# Edits to a nanobody against Acinetobacter baumannii RNA 3'-terminal phosphate cyclase

## The starting design

The starting design is a 121-residue nanobody (VHH) modelled against RNA 3'-terminal phosphate cyclase from Acinetobacter baumannii, or possibly one domain of it. All structures and binding effects described here are computed, not measured. Numbering is sequential along each chain and follows no antibody scheme.

Target sequence: KRSFIKKWNLHKIIYRLEMRKSAEQIADHLAKDVNLYLSSQAVVDEYLADQLLLPLALGQGGEFTAQCISEHTRTQAAMIEKFIDCEIEFIELNPHHFHVKVKV

Starting binder sequence: QVQLQESGGGLVQAGGSLRLSCAASGRTDGILAMGWFRQAPGTEREFVAAIIWSSEIEYYADSVKGRFTISIDKAKNTVYLQMNSLKPEDTAVYYCAAIVRRGRFGTEKYWGQGTQVTVSS

The binder spans a set of target strands and a neighbouring helix. Its L32 (CDR1), I52 (CDR2) and I99 (CDR3) cover target I91 and L93, while framework F47 meets target N94. CDR2 forms hydrogen bonds through S54, S55 and Y59. In CDR3, R101 and R104 pair with target glutamates, and F105 lies between helix and strand.

Each candidate edits the parent sequence, meaning the best binder so far.

## I52Y, R101H, R104V and T107V

The complex bearing I52Y, R101H, R104V and T107V is predicted to be far looser than the parent's, with no reliable placement. The edits enlarge a side chain resting on target I91 and H99, remove the arginines paired with target E89 and E81, and alter a peripheral threonine. Lost charge pairing is a plausible cause, but no edit is isolated.

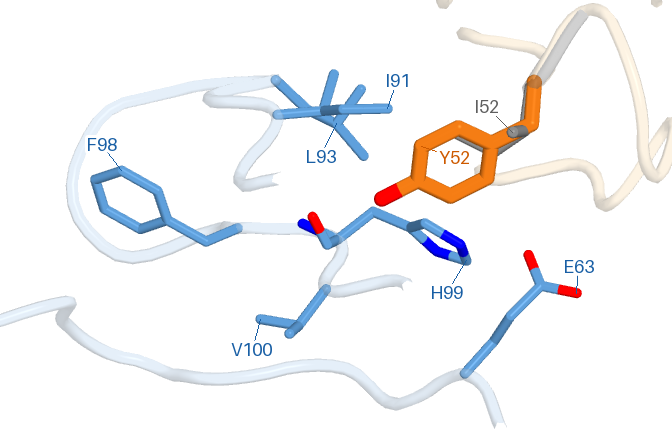
I52Y is laid onto the parent pose near target I91, L93 and H99, with the old side chain gray, the new one orange and target residues blue. Throughout, dashed lines are the polar contacts of just the one model drawn; some don't hold up in repeat predictions, and the text doesn't count them.

## R104S and G106N

The predicted effect of R104S with G106N is greatly reduced engagement, and the binder's position becomes uncertain. Serine cannot reproduce the salt bridge from R104 to target E81, while G106 has no steady contact to lose.

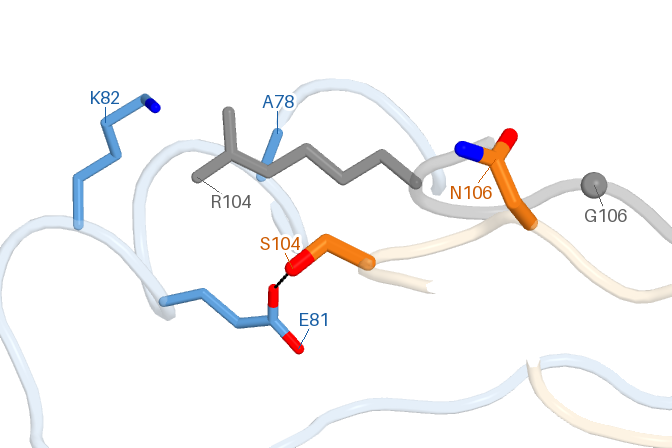
R104S and G106N are shown with target A78, E81 and K82.

## F105Y and G106N

Pairing F105Y with G106N sharply reduces predicted binding and leaves no dependable pose. In the parent, F105 nestles among target A77, A78, E81, I88 and F90. Tyrosine retains that ring, so the contacts offer no clear explanation.

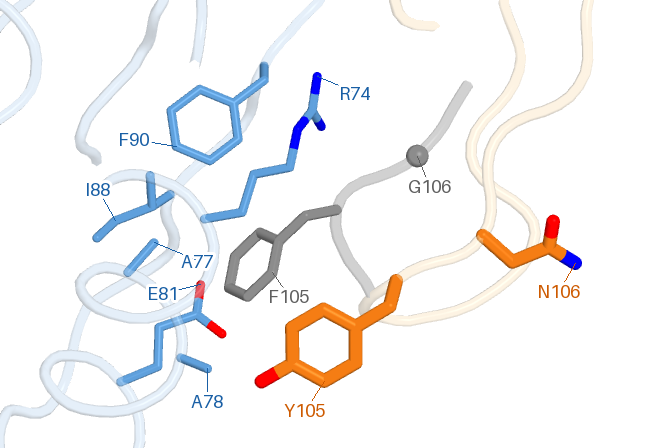
F105Y and G106N are laid onto the parent pose beside target R74, A77, A78, E81, I88 and F90.

## L32E

The computed verdict on L32E is much weaker binding, without a settled pose. Binder L32 lies against target I91. A carboxylate probably suits this nonpolar contact poorly and may also be repelled by nearby target E89.

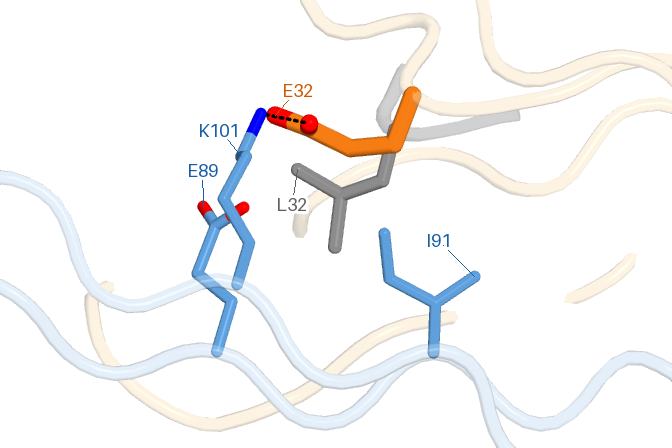
L32E is shown with target E89, I91 and K101.

## S54D and F105Y

The variant with S54D and F105Y gains predicted affinity. D54 turns a hydrogen bond to target K101 into a salt bridge, although it approaches the like charge of target E63. Y105 keeps the ring contacts and adds hydrogen bonds to target E81 and the backbone of A77 and A78. Binder K109 loses its bond to the target E92 backbone. Both edits enter the parent sequence.

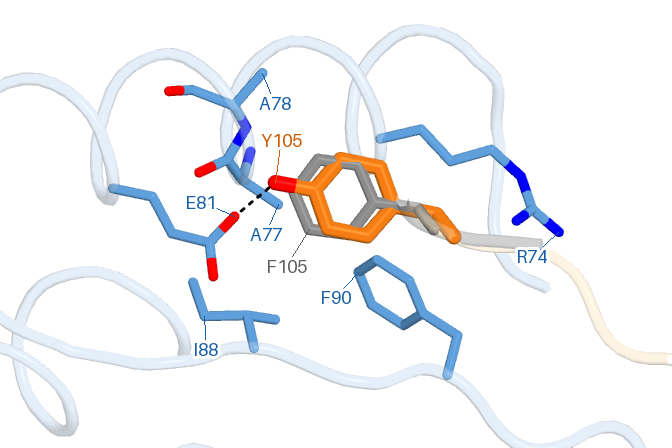
F105Y is shown among target R74, A77, A78, E81, I88 and F90.

## L32F, I99L, Y105R and T107I

Predicted binding is severely impaired by L32F, I99L, Y105R and T107I, and no convincing complex emerges. The edits reshape binder side chains on or near target I91 and L93. R105 also brings positive charge near target R74, which may contribute.

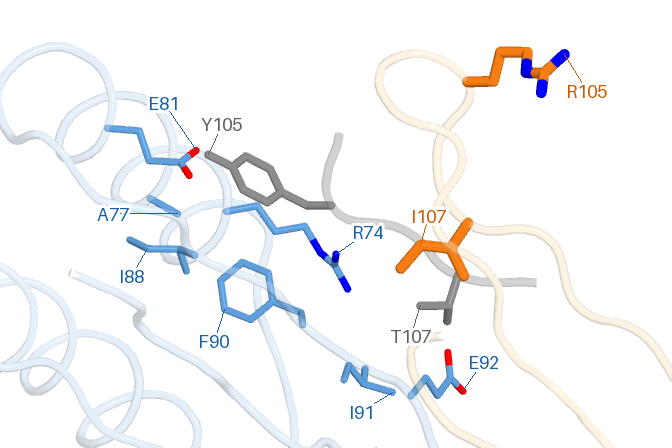
Y105R and T107I are laid onto the parent pose near target R74, E81, F90 and I91.

## A33Y, I52V, Y59V and Y105L

With A33Y, I52V, Y59V and Y105L, the complex is likely far looser, and its geometry is unresolved. Valine cannot supply Y59's hydrogen bonds to target T65 and H99, and leucine lacks Y105's hydroxyl. Position 52 shrinks while position 33 grows beside target I91, so several causes are possible.

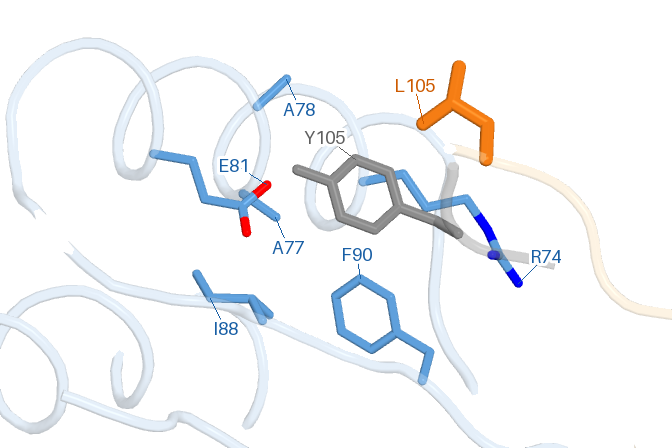
Y105L is laid onto the parent pose among target A77, A78, E81, I88 and F90.

## I52Y and S55A

Modelled engagement falls steeply with I52Y and S55A, leaving no trustworthy pose. Alanine removes the hydrogen bond to target E63, and tyrosine may crowd target I91 and H99. Both candidates containing I52Y fare poorly, though neither tests it alone.

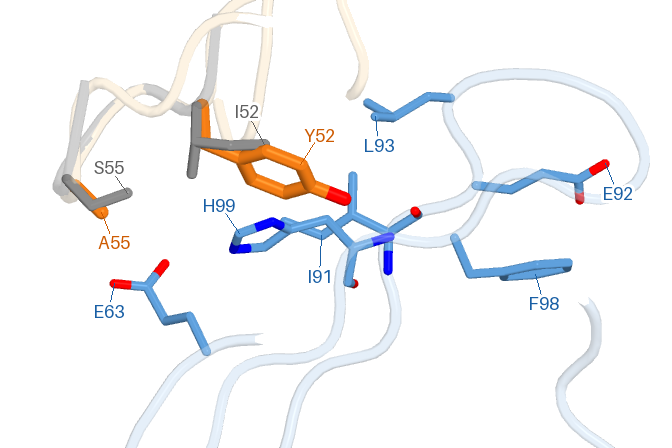
I52Y and S55A are laid onto the parent pose near target E63, I91, L93 and H99.

## E108Y

E108Y reduces predicted binding. Where the CDR3 glutamate has no steady contact, tyrosine leans on target L93 and hydrogen bonds to its backbone. However, the pose shifts: binder R104 gains a backbone bond with target F90, but I52 leaves target I91 and Y105 leaves target A77. These losses may outweigh the gains.

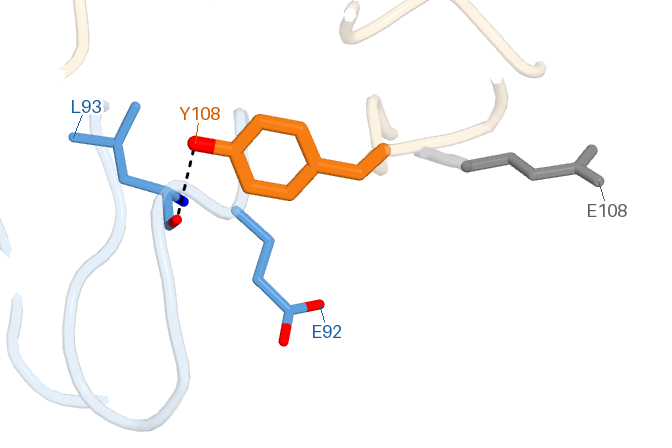
E108Y is shown with target E92 and L93.

## Y105F

The computed verdict on Y105F is essentially unchanged binding, and the parent keeps tyrosine. Phenylalanine retains most ring contacts but loses the hydrogen bonds to target A77, A78 and E81. The hydroxyl therefore appears to add little, which points to S54D as the source of the earlier gain.

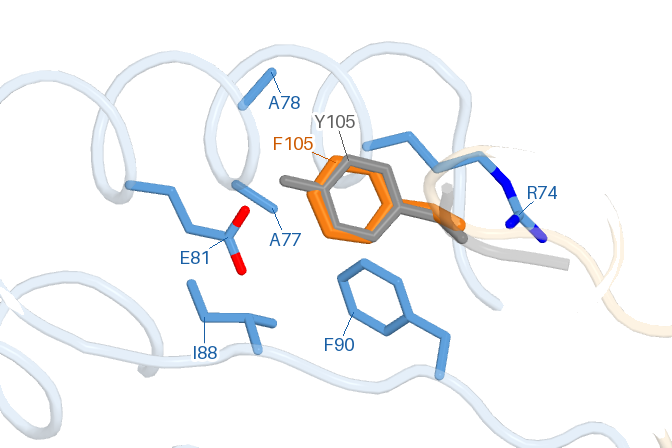
Y105F is shown among target R74, A77, A78, E81, I88 and F90.

## Y105G

The Y105G variant loses predicted affinity. Glycine makes no steady target contact, and binder I52 also slips off target I91. Vacating the space between helix and strand without any compensating interaction probably explains the loss.

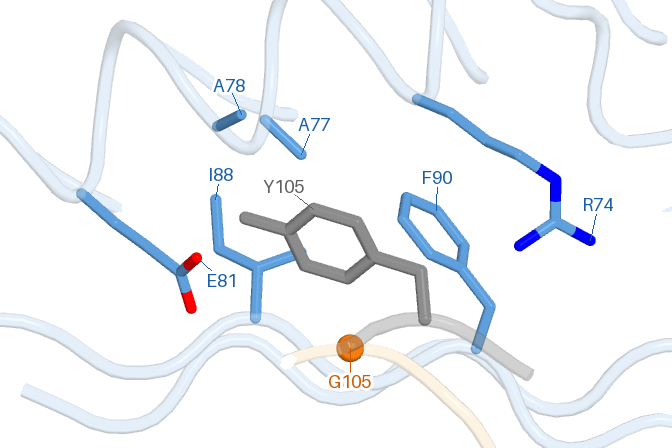
Y105G is shown with target R74, A77, A78, E81, I88 and F90.

## S55H

Predicted binding is greatly impaired by S55H, and the binder cannot be placed reliably. The parent's small serine hydrogen bonds to target E63. An imidazole ring may be too bulky for this spot.

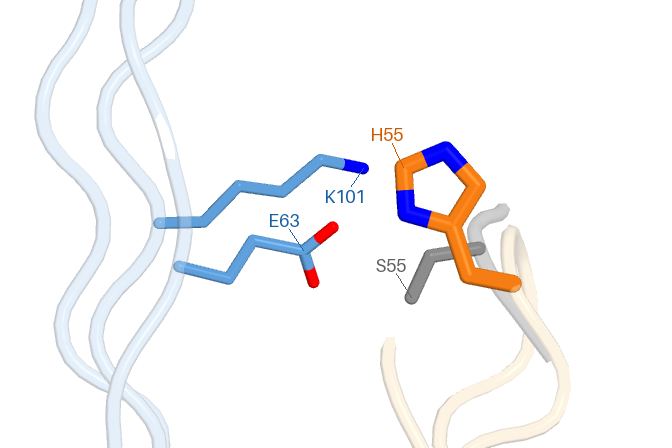
S55H is shown with target E63 and K101.

## G106N

The complex bearing G106N is likely tighter than the parent's. Asparagine adds a hydrogen bond to target R74 where glycine has no steady partner. Binder L32 also reaches target E89, and T107 bonds to the target E92 backbone. The edit is carried forward.

This sequence differs only by S54D from the poorly scoring F105Y and G106N candidate, so the predicted value of an edit can depend strongly on its background.

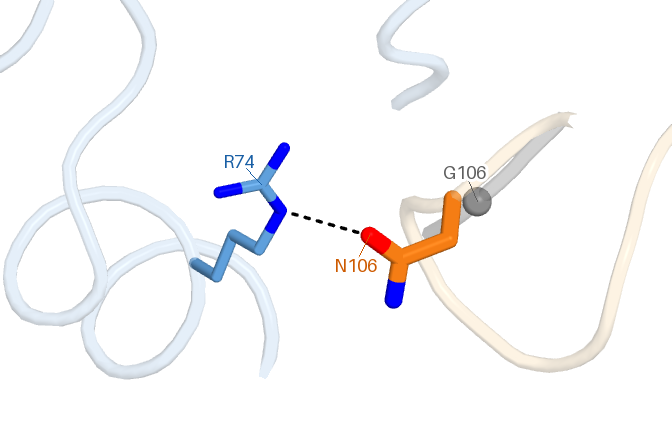
G106N is shown with target R74.

## Y59N, Y105H, T107Q and K109H

Together, Y59N, Y105H, T107Q and K109H greatly reduce modelled engagement. N59 keeps a hydrogen bond to target T65 but exchanges target H99 for H97. H105 only grazes the site tyrosine fills, and H109 loses the bond to the target E92 backbone that K109 makes in this parent.

Q107 trades its own E92 bond for bonds to target E89 and F90. These apparently fail to compensate, especially as binder I52 leaves target I91 and N106 releases target R74.

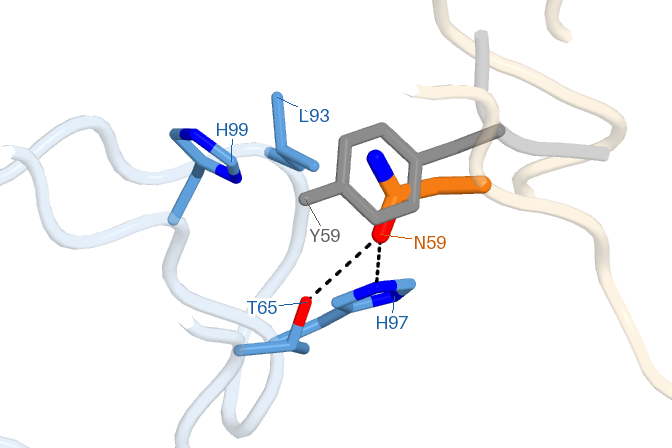
Y59N is shown with target T65, L93, H97 and H99.

## I52L, Y105S, E108Y and K109A

The combination of I52L, Y105S, E108Y and K109A enhances predicted binding. L52 keeps target I91 and H99 and adds L93, which binder A50 and Y108 also contact. S105 gives up the ring contacts but hydrogen bonds to target R74, while binder R104 gains contact with target A78 and a backbone bond with F90.

A109 loses the bond to target E92. CDR2 also withdraws from target E63, giving up the contacts of S55 and I57 but easing the like-charge approach of D54. Since E108Y alone is unfavorable, the gain may depend on the edits acting together. All four are carried forward.

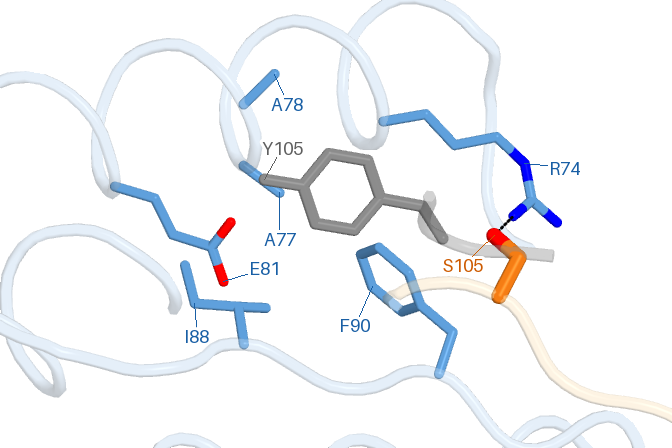
Y105S is shown with target R74, A77, A78, E81, I88 and F90.

## R104K and Y108R

The computed verdict on R104K with Y108R is much weaker binding, with no credible pose. Lysine keeps the charge but may not reproduce arginine's fit against target A78, E81 and F90. R108 replaces the ring lying on target L93 with a charged side chain. Either could be responsible.

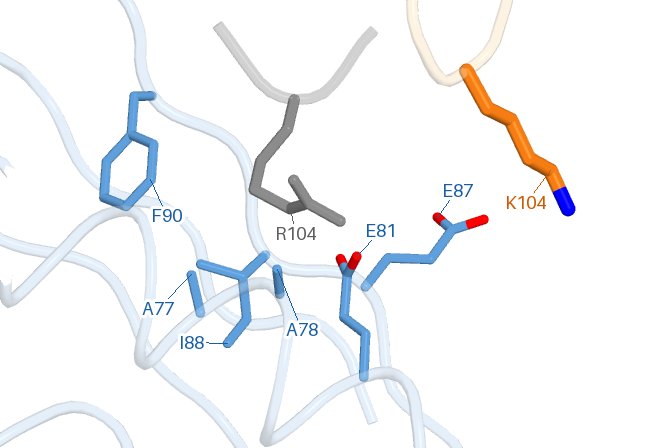
R104K is laid onto the parent pose near target A78, E81 and F90.

## I99Q, G103Y, R104K and S105G

The variant with I99Q, G103Y, R104K and S105G loses much of its predicted affinity and has no well-defined pose. Glutamine brings a polar group to target I91, tyrosine adds bulk near target E89, and glycine removes the hydroxyl available to target R74. R104 is again replaced, though its share of the loss cannot be separated.

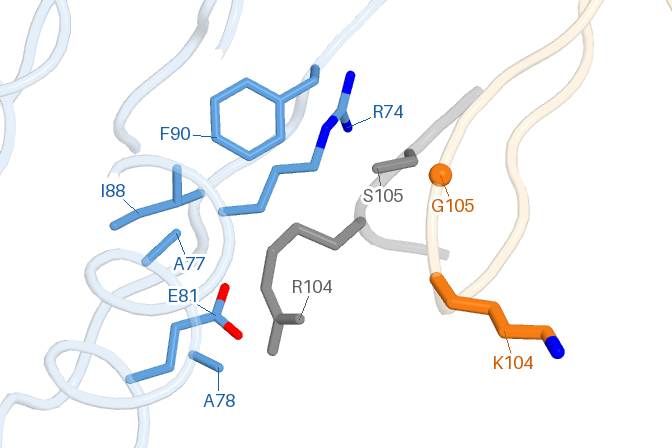
R104K and S105G are laid onto the parent pose near target R74, A78, E81 and F90.

## The resulting design

The best design carries I52L, S54D, F105S, G106N, E108Y and K109A relative to the start. Its predicted binding is far better, and its interface is modelled with confidence.

Final binder sequence: QVQLQESGGGLVQAGGSLRLSCAASGRTDGILAMGWFRQAPGTEREFVAAILWDSEIEYYADSVKGRFTISIDKAKNTVYLQMNSLKPEDTAVYYCAAIVRRGRSNTYAYWGQGTQVTVSS

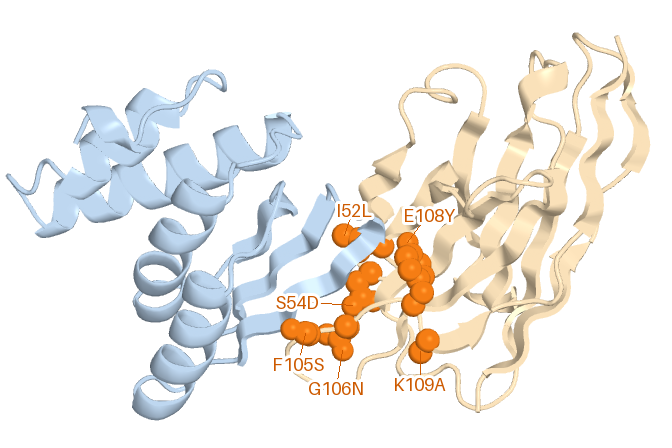
The whole final complex is shown with the target pale blue, the binder pale orange and side chains that differ from the start as orange spheres.

## What this target wants from a binder

The predictions favor nonpolar cover over target I91 and L93, supplied by binder L32, A50, L52, I99 and Y108. Binder Y59 adds a ring against target L93 and H97 and hydrogen bonds to T65 and H99. Arginines at binder positions 101 and 104 complement target E89 and E81. Every candidate replacing R104 fares much worse, although always alongside other edits.

In the final model, binder R104 and N106 pair with the target strand backbone at F90 and E92. Position 105 accepts phenylalanine or tyrosine in the earlier pose, or a serine bonded to target R74 when accompanied by the other edits. Aspartate appears helpful at position 54, although its salt bridge to target K101 is not among the final contacts.

The predictions disfavor glutamate at binder position 32, histidine at 55, glycine at 105 and, less certainly, tyrosine at 52. They favor judging each edit in its full sequence context, because a new contact can come at the cost of others.